Researcher: How does a small helical binder hold a surface that mixes aromatic rings with positive charges? The rings need close packing, while the charged side chains need polar partners. The target is an iron chaperone from Cystobacterineae.

Target sequence: MATKTREPKPIDAYMASLTDPAAKKTLGALRMQLRKLLPGATETISYRMPTFKVDGNAVAGFAFFKTHCGYYPFSGGVVPVLKAELDGYTTSKSGITFLPDEPLPAKLVKKLVQARLAEIATRAKKPAVAKKKALPTRRVTDAAVKRGHRT

Starting binder: NDELEYVMFELLMEMASKNEAVFDDPKKQDKFEQKAEKIFEEAEKTKDLKKMARKLKKLYKKFQ

Backbone model:
Amino acid sequence: MATKTREPKPIDAYMASLTDPAAKKTLGALRMQLRKLLPGATETISYRMPTFKVDGNAVAGFAFFKTHCGYYPFSGGVVPVLKAELDGYTTSKSGITFLPDEPLPAKLVKKLVQARLAEIATRAKKPAVAKKKALPTRRVTDAAVKRGHRT
Amino acid sequence: NDELEYVMFELLMEMASKNEAVFDDPKKQDKFEQKAEKIFEEAEKTKDLKKMARKLKKLYKKFQ
Repeated sequence: MATKTREPKPIDAYMASLTDPAAKKTLGALRMQLRKLLPGATETISYRMPTFKVDGNAVAGFAFFKTHCGYYPFSGGVVPVLKAELDGYTTSKSGITFLPDEPLPAKLVKKLVQARLAEIATRAKKPAVAKKKALPTRRVTDAAVKRGHRT
Repeated sequence: NDELEYVMFELLMEMASKNEAVFDDPKKQDKFEQKAEKIFEEAEKTKDLKKMARKLKKLYKKFQ
């Protein structure tokens, strides 16, 4: 194999903990697809769930909950804009529920990811004047400071 | 634990559907994650799903 061992990733431990063979196969394939769709994303565990982040923004998460899998786009806007494409799927609150042996089609996963990235891009257009962190180098009022009484 | 994790995920996703700013700002997201993890750790000990839900909702309001 390569001379370098793979860097361990937090999702590796999660995947190793799965004992349901269908969930392991299905979520493993989903993980690999997300790597292709999001090159350079950070693979981490957030809220106890495998999560892909791009520039610190959560883009996609997934998990197995005993009898079903979930896909979570970290947004309340993604599922509604893909309502037609999600016809026939169980959506619950802000995510999609699916059986371990009925994986989400790769084309649908791509659309879910693209919709979330478009949201993030739209919000980033407001450049980060980000914040105005109101750090006051303040200037206390001049009067007070100036008084050599200082202070 | 599976049920606690499921309830936490569903609550977080429900909150995301109402206010996306927390999940779109990396600094707020990191801080929120840290505080949410502490709430989850407490819930693992008490098994009190209602208290966890209440604390997560209160935390989320602070980050709006």

Modeller: All structures and binding effects here are computed, not measured. The binder's first helix lies against target Y47, R48, M49, F65 and Y72. Its second reaches target F74, R116 and R123, and its third runs past Y47, R48 and K53. Mutations are always in the binder, and each mutant is compared with the template, the best design so far.

Researcher: How would you describe the impact of F to Y at position 9 with E to L at position 33?

Modeller: Strongly negative, the predictions suggest. In the template, F9 packs against target Y47 and M49, while E33 hydrogen-bonds to target S46 and forms a salt bridge with K53. The mutant cannot be placed reliably. Adding a hydroxyl at a greasy contact and removing charge from a polar one could both be costly.

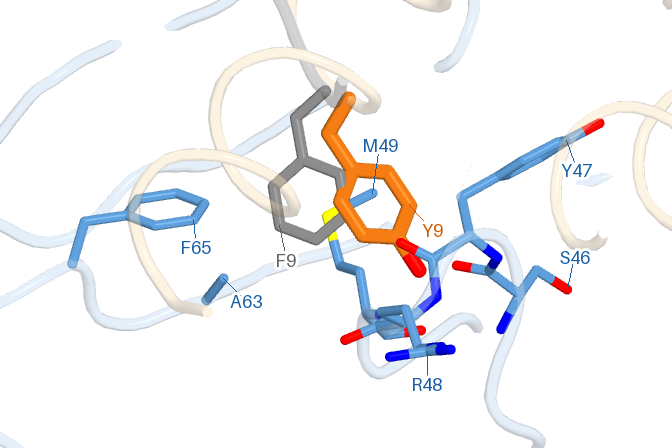
F to Y at position 9, overlaid on the template's pose near target Y47 and M49, with the old side chain gray, the new orange and the target blue. The close-ups each come from a single predicted structure, whose polar contacts are dashed; the discussion ignores those that don't recur across predictions.

Researcher: With Y to W at position 6 and E to D at position 41, would the binder lose grip?

Modeller: Yes, its predicted grip loosens. Y6 touches target F65 and H68, but W6 keeps only F65. D41 gains a salt bridge with target R48, yet binder E5, F9 and M13 each lose a contact. The larger ring may unsettle the first helix.

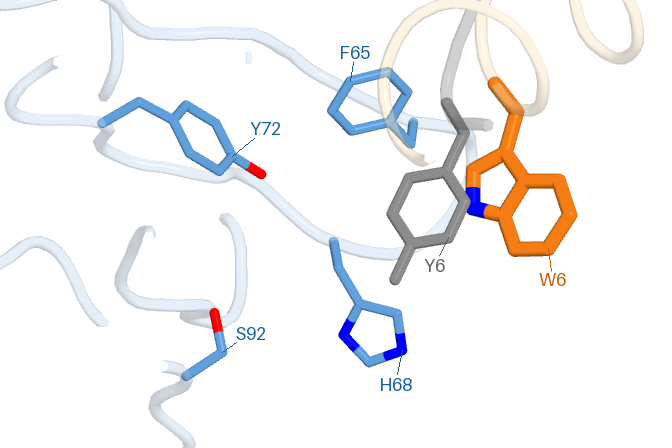
Y to W at position 6, near target F65 and H68.

Researcher: Is association less stable with M to V at position 8, E to R at position 10, D to N at position 24 and E to D at position 33?

Modeller: Yes, it is modelled as less stable. V8 loses methionine's packing against target Y47 and R48, and R10 stays peripheral. N24 gives up salt bridges to target R116 and R123, while D33 trades the K53 bridge for a hydrogen bond to Y47's backbone. No single loss can be blamed.

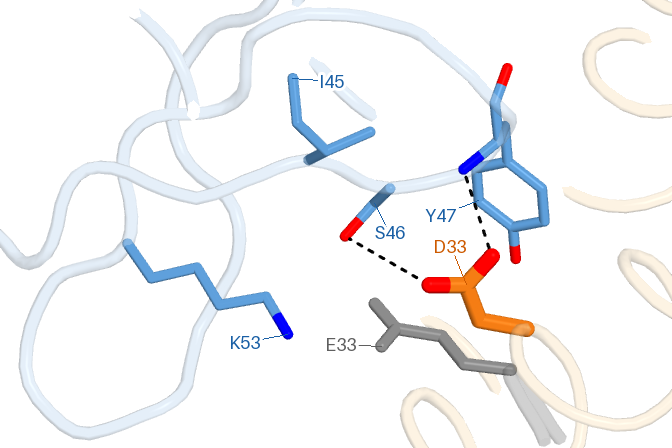
E to D at position 33, near target S46, Y47 and K53.

Researcher: Estimate whether Y to E at position 6 with E to H at position 33 improves, impairs or maintains binding.

Modeller: It likely impairs binding, by prediction. E6 keeps target F65 but loses H68. H33 packs against target S46 and Y47 and bonds to the latter's backbone, but lacks the K53 salt bridge. An acid is probably a poor substitute for a ring beside F65.

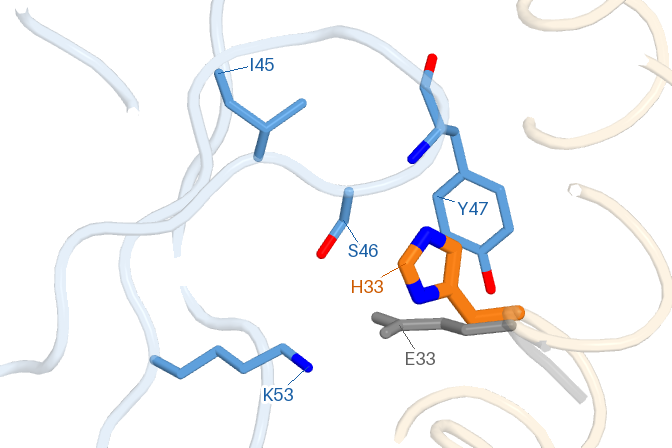
E to H at position 33, near target S46, Y47 and K53.

Researcher: Would a mutant with P to N at position 26 and E to W at position 37 outcompete the template?

Modeller: No, it is expected to lose. P26, early in the third helix, rests on target G56, which N26 only grazes. W37 packs against target Y47 and R48 but sacrifices the salt bridge to R48. Added bulk apparently does not make up for these losses.

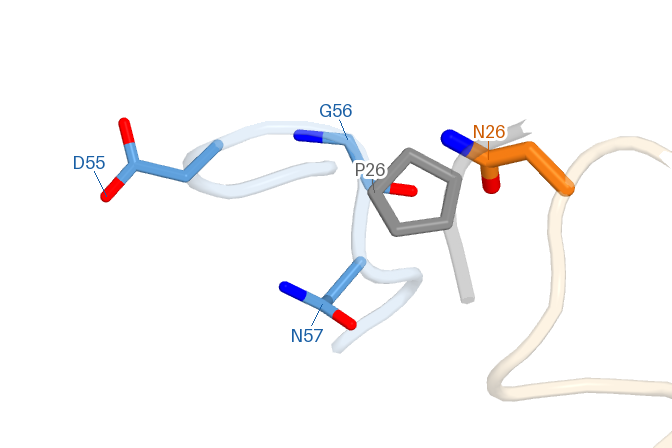
P to N at position 26, beside target D55, G56 and N57.

Researcher: Does it hurt binding to combine F to V at position 9, E to N at position 14, S to G at position 17 and E to D at position 33?

Modeller: No, it is predicted to help, and this becomes the template. V9 gives up target Y47, keeps M49 and gains F65 and Y72. G17 makes a backbone-to-backbone hydrogen bond with target G76, which serine only brushed. D33 keeps the hydrogen bond to target S46 and adds one to Y47's backbone, while N14 stays marginal. Smaller side chains may allow a closer fit, though the credit cannot be divided.

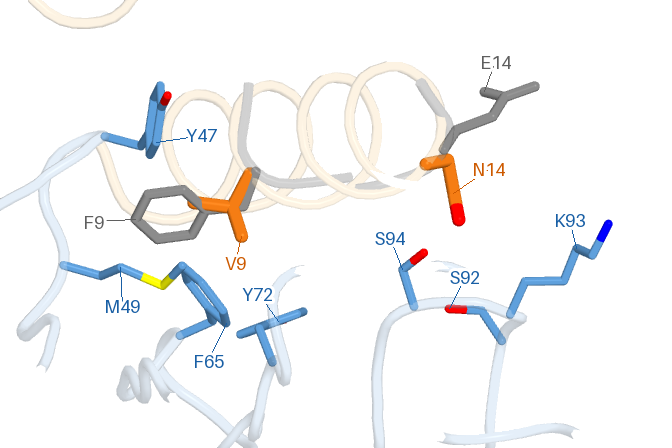
F to V at position 9 and E to N at position 14, near target M49, F65, Y72 and S94.

Researcher: What impact do V to Y at position 9 and E to Q at position 20 have?

Modeller: A strongly negative one in the model. Y9 loses target Y72 and reaches A63 and R48, bonding to R48's backbone. Q20 hydrogen-bonds to target S75, where E20 had no steady partner. The binder shifts as a whole, perhaps to accommodate the ring, so new contacts need not mean a better fit.

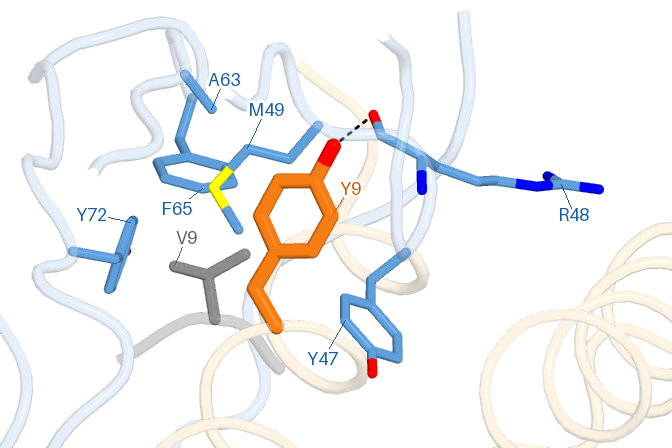
V to Y at position 9, among target R48, M49, A63, F65 and Y72.

Researcher: Would Y to M at position 6 with F to H at position 23 loosen the grip?

Modeller: No, the computed grip stays about the same, and the template stands. M6 keeps target F65 but loses H68. H23 preserves phenylalanine's packing against target Y47 and F74 and adds a hydrogen bond to Y47. A flat ring may be what matters there.

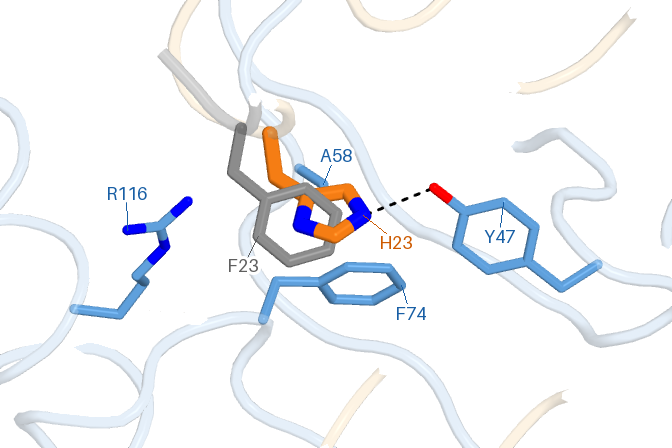
F to H at position 23, near target Y47, F74 and R116.

Researcher: Do L to W at position 12, E to Y at position 20, D to T at position 24 and Q to K at position 29 destabilize the association?

Modeller: Yes, greatly, in the prediction. The template's L12 packs against target Y47 and its D24 pairs with R116 and R123, while E20 and Q29 contribute little contact. No dependable pose emerges for the mutant. Crowding at Y47, lost salt bridges and a lysine near target K53 are all possible causes.

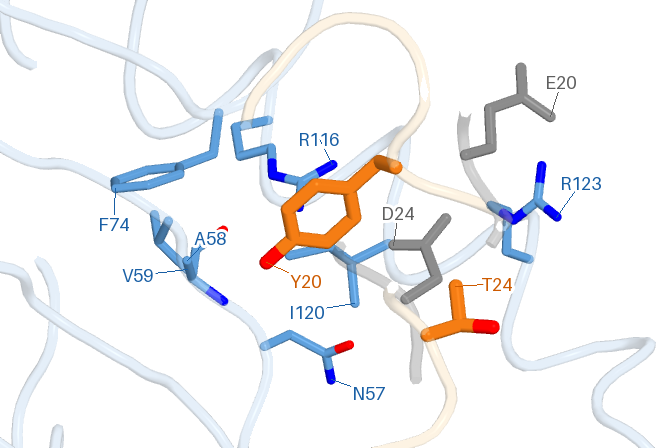
E to Y at position 20 and D to T at position 24, overlaid on the template's pose near target F74, R116 and R123.

Researcher: What is your estimate for E to I at position 5 with D to N at position 24?

Modeller: Predicted binding likely improves, and both mutations enter the template. I5 packs against target R48 as glutamate did, plausibly suiting arginine's hydrocarbon stem. N24 replaces the salt bridges with a hydrogen bond to target R116 and still packs against R123. Binder Q29 also gains a bond to target G56's backbone. N24 appeared in a weaker mutant earlier, so its effect may depend on its company.

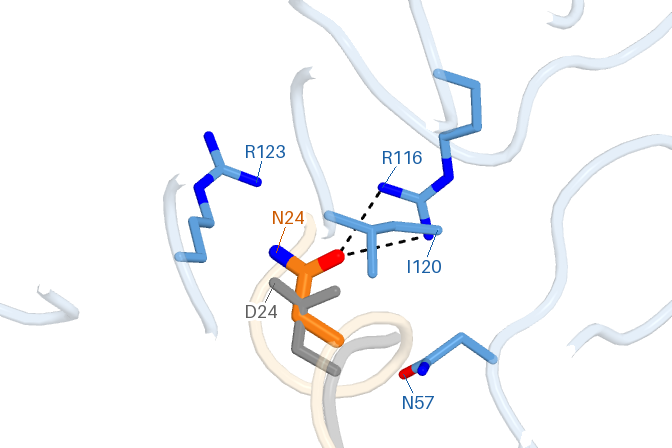
D to N at position 24, near target R116 and R123.

Researcher: Would F to M at position 23 with Q to Y at position 29 outcompete this template?

Modeller: No, it is expected to lose badly. F23 packs against target Y47 and F74, and Q29 hydrogen-bonds to the backbone of target G56 and A58. The mutant's position is too uncertain to read contacts from, but it replaces both a rigid ring and a slim amide.

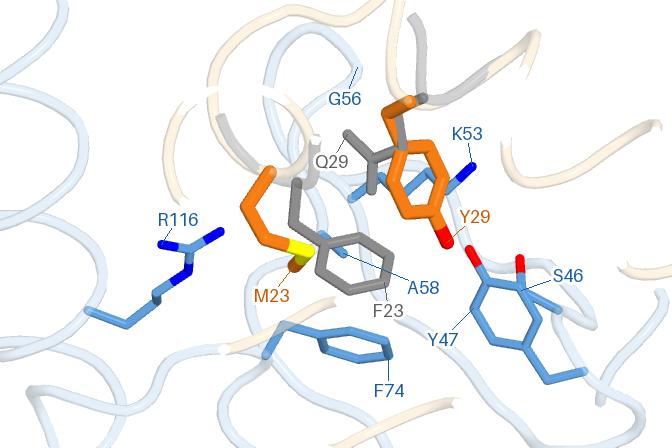
F to M at position 23 and Q to Y at position 29, overlaid on the template's pose near target Y47, G56, A58 and F74.

Researcher: Is binding hurt by I to M at position 5, M to Q at position 8, L to Q at position 12 and F to L at position 40?

Modeller: Yes, the model has it hurt severely. M5 and L40 still touch target R48, and M5 adds F65. Q12 stays against target Y47, but Q8 largely loses Y47 and R48, and binder D33 lets go of Y47. Polar amides probably cover that ring less well than methionine and leucine.

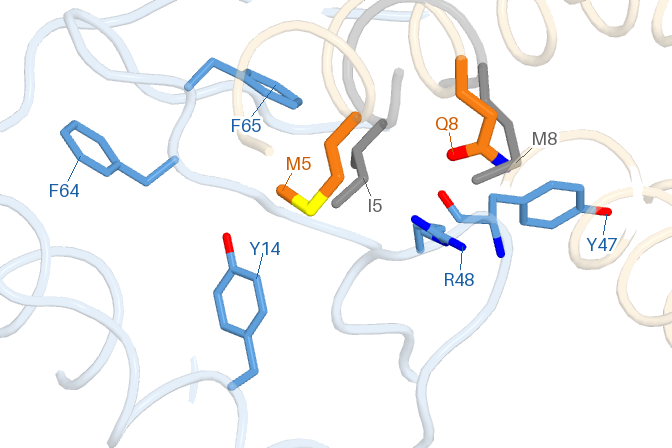
I to M at position 5 and M to Q at position 8, near target Y47, R48 and F65.

Researcher: How would you describe V to Y at position 9 with E to M at position 20?

Modeller: Strongly negative for predicted binding. Y9 keeps target M49 and Y72 but loses F65. In this template E20 packs against target S75 and forms a salt bridge with R123, and M20 does neither. Tyrosine at position 9 has now accompanied three large setbacks, though never alone.

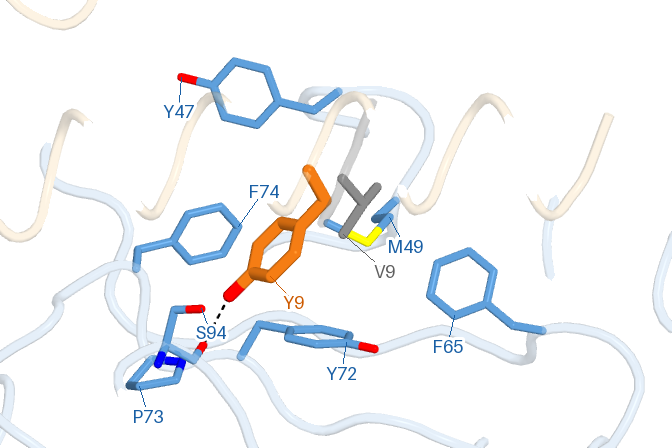
V to Y at position 9, near target M49, F65 and Y72.

Researcher: Would the binder lose grip with M to S at position 13, F to I at position 23, P to N at position 26 and F to T at position 40?

Modeller: Yes, its modelled grip loosens sharply. In the template, M13 covers target Y72 and F74, F23 covers Y47 and F74, P26 meets G56 and N57, and F40 meets R48. The mutant finds no trustworthy placement, plausibly because so much nonpolar surface disappears at once.

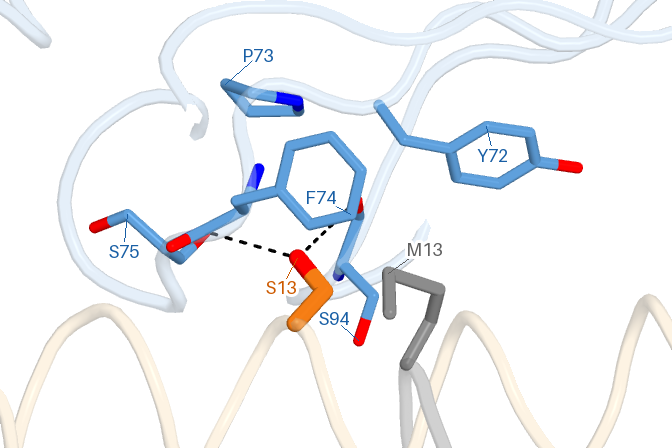
M to S at position 13, near target Y72, F74 and S94.

Researcher: Do L to I at position 11 and F to M at position 23 make association less stable?

Modeller: Yes, predicted stability falls. Position 11 has no lasting target contact either way. M23 still touches target Y47 and F74, but the backbone hydrogen bond to R116 disappears, as does binder Q29's bond to G56. A flexible chain may seat this region less well than a ring, although I11 could also disturb the binder's own helix.

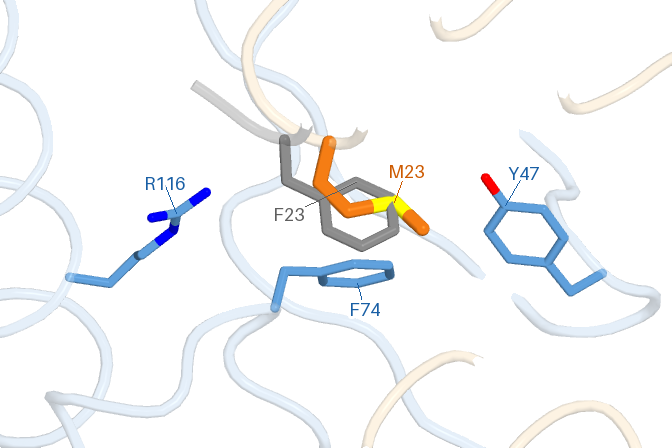
F to M at position 23, near target Y47, F74 and R116.

Researcher: Estimate the effect of E to P at position 37 with E to L at position 41.

Modeller: It likely impairs computed binding by a wide margin. P37 loses the salt bridge to target R48, and position 41 remains at the fringe. Proline lacks the backbone NH that a helix needs, so distortion may explain why neighbouring binder A36 leaves target Y47.

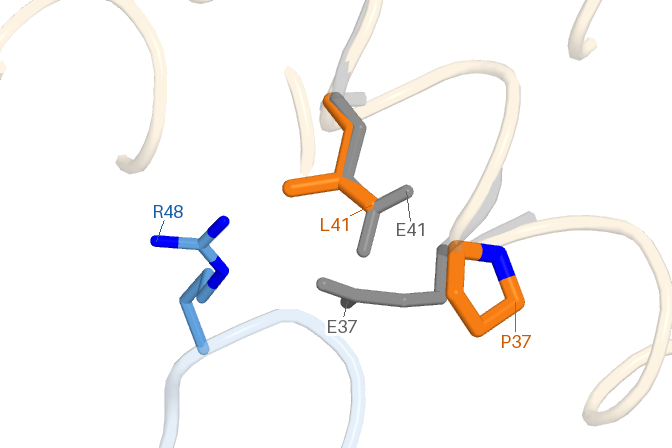
E to P at position 37 and E to L at position 41, beside target R48.

Researcher: Would M to I at position 13, N to D at position 24, Q to R at position 29 and D to E at position 33 outcompete the template?

Modeller: No, that mutant is predicted to fall far behind. I13 retains target Y72 and F74 but loses the backbone bond to S94. D24 restores both arginine salt bridges, while E33 keeps the K53 bridge but loses a hydrogen bond to Y47. R29 puts positive charge near target K53, and binder F23 loses F74. Repulsion and poorer packing may outweigh the restored bridges.

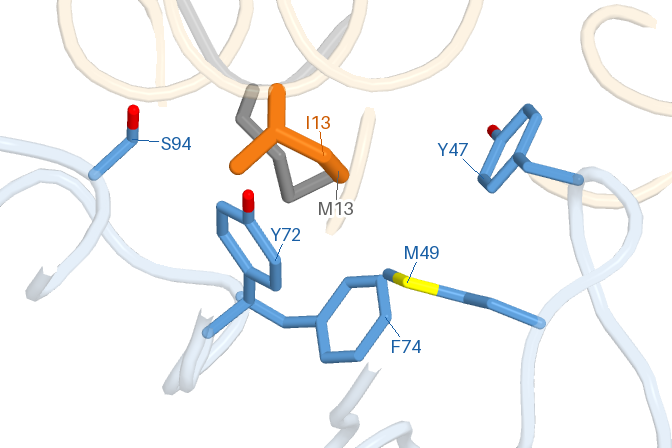
M to I at position 13, near target Y72, F74 and S94.

Researcher: Which design comes out best?

Modeller: The template carrying I5, V9, N14, G17, N24 and D33. Its predicted binding is far better than the starting binder's, and its interface is modelled with confidence.

Final binder: NDELIYVMVELLMNMAGKNEAVFNDPKKQDKFDQKAEKIFEEAEKTKDLKKMARKLKKLYKKFQ

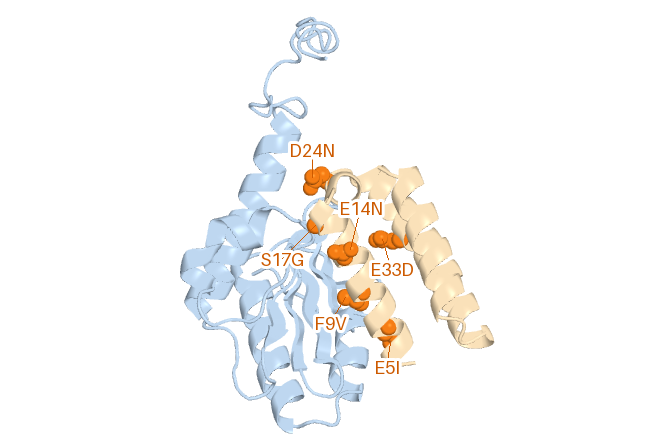
The final complex, with the target pale blue, the binder pale orange and side chains that differ from the start as orange spheres.

Researcher: What does this target want from a binder?

Modeller: The predictions favor nonpolar cover around target Y47, supplied by binder M8, L12, F23, F32 and A36. They favor a compact V9 against target M49, F65 and Y72, Y6 beside F65 and H68, M13 across Y72 and F74, and a ring at position 23. Binder G17 appears to allow a close backbone approach to the target loop at G76.

Target R48 takes both packing, from binder I5 and F40, and charge pairing, from E37 and E44. Binder D33 pairs with target K53 and E20 with R123, while neutral N24 suffices beside R116 and Q29 bonds to the backbone of G56 and A58.

The predictions disfavor tyrosine at position 9, polar replacements at 8, 12 and 13, positive charge at 29 and proline at 37. Since every mutant combines mutations, these preferences remain inferences, but they favor a close fit over simply adding bulk or salt bridges.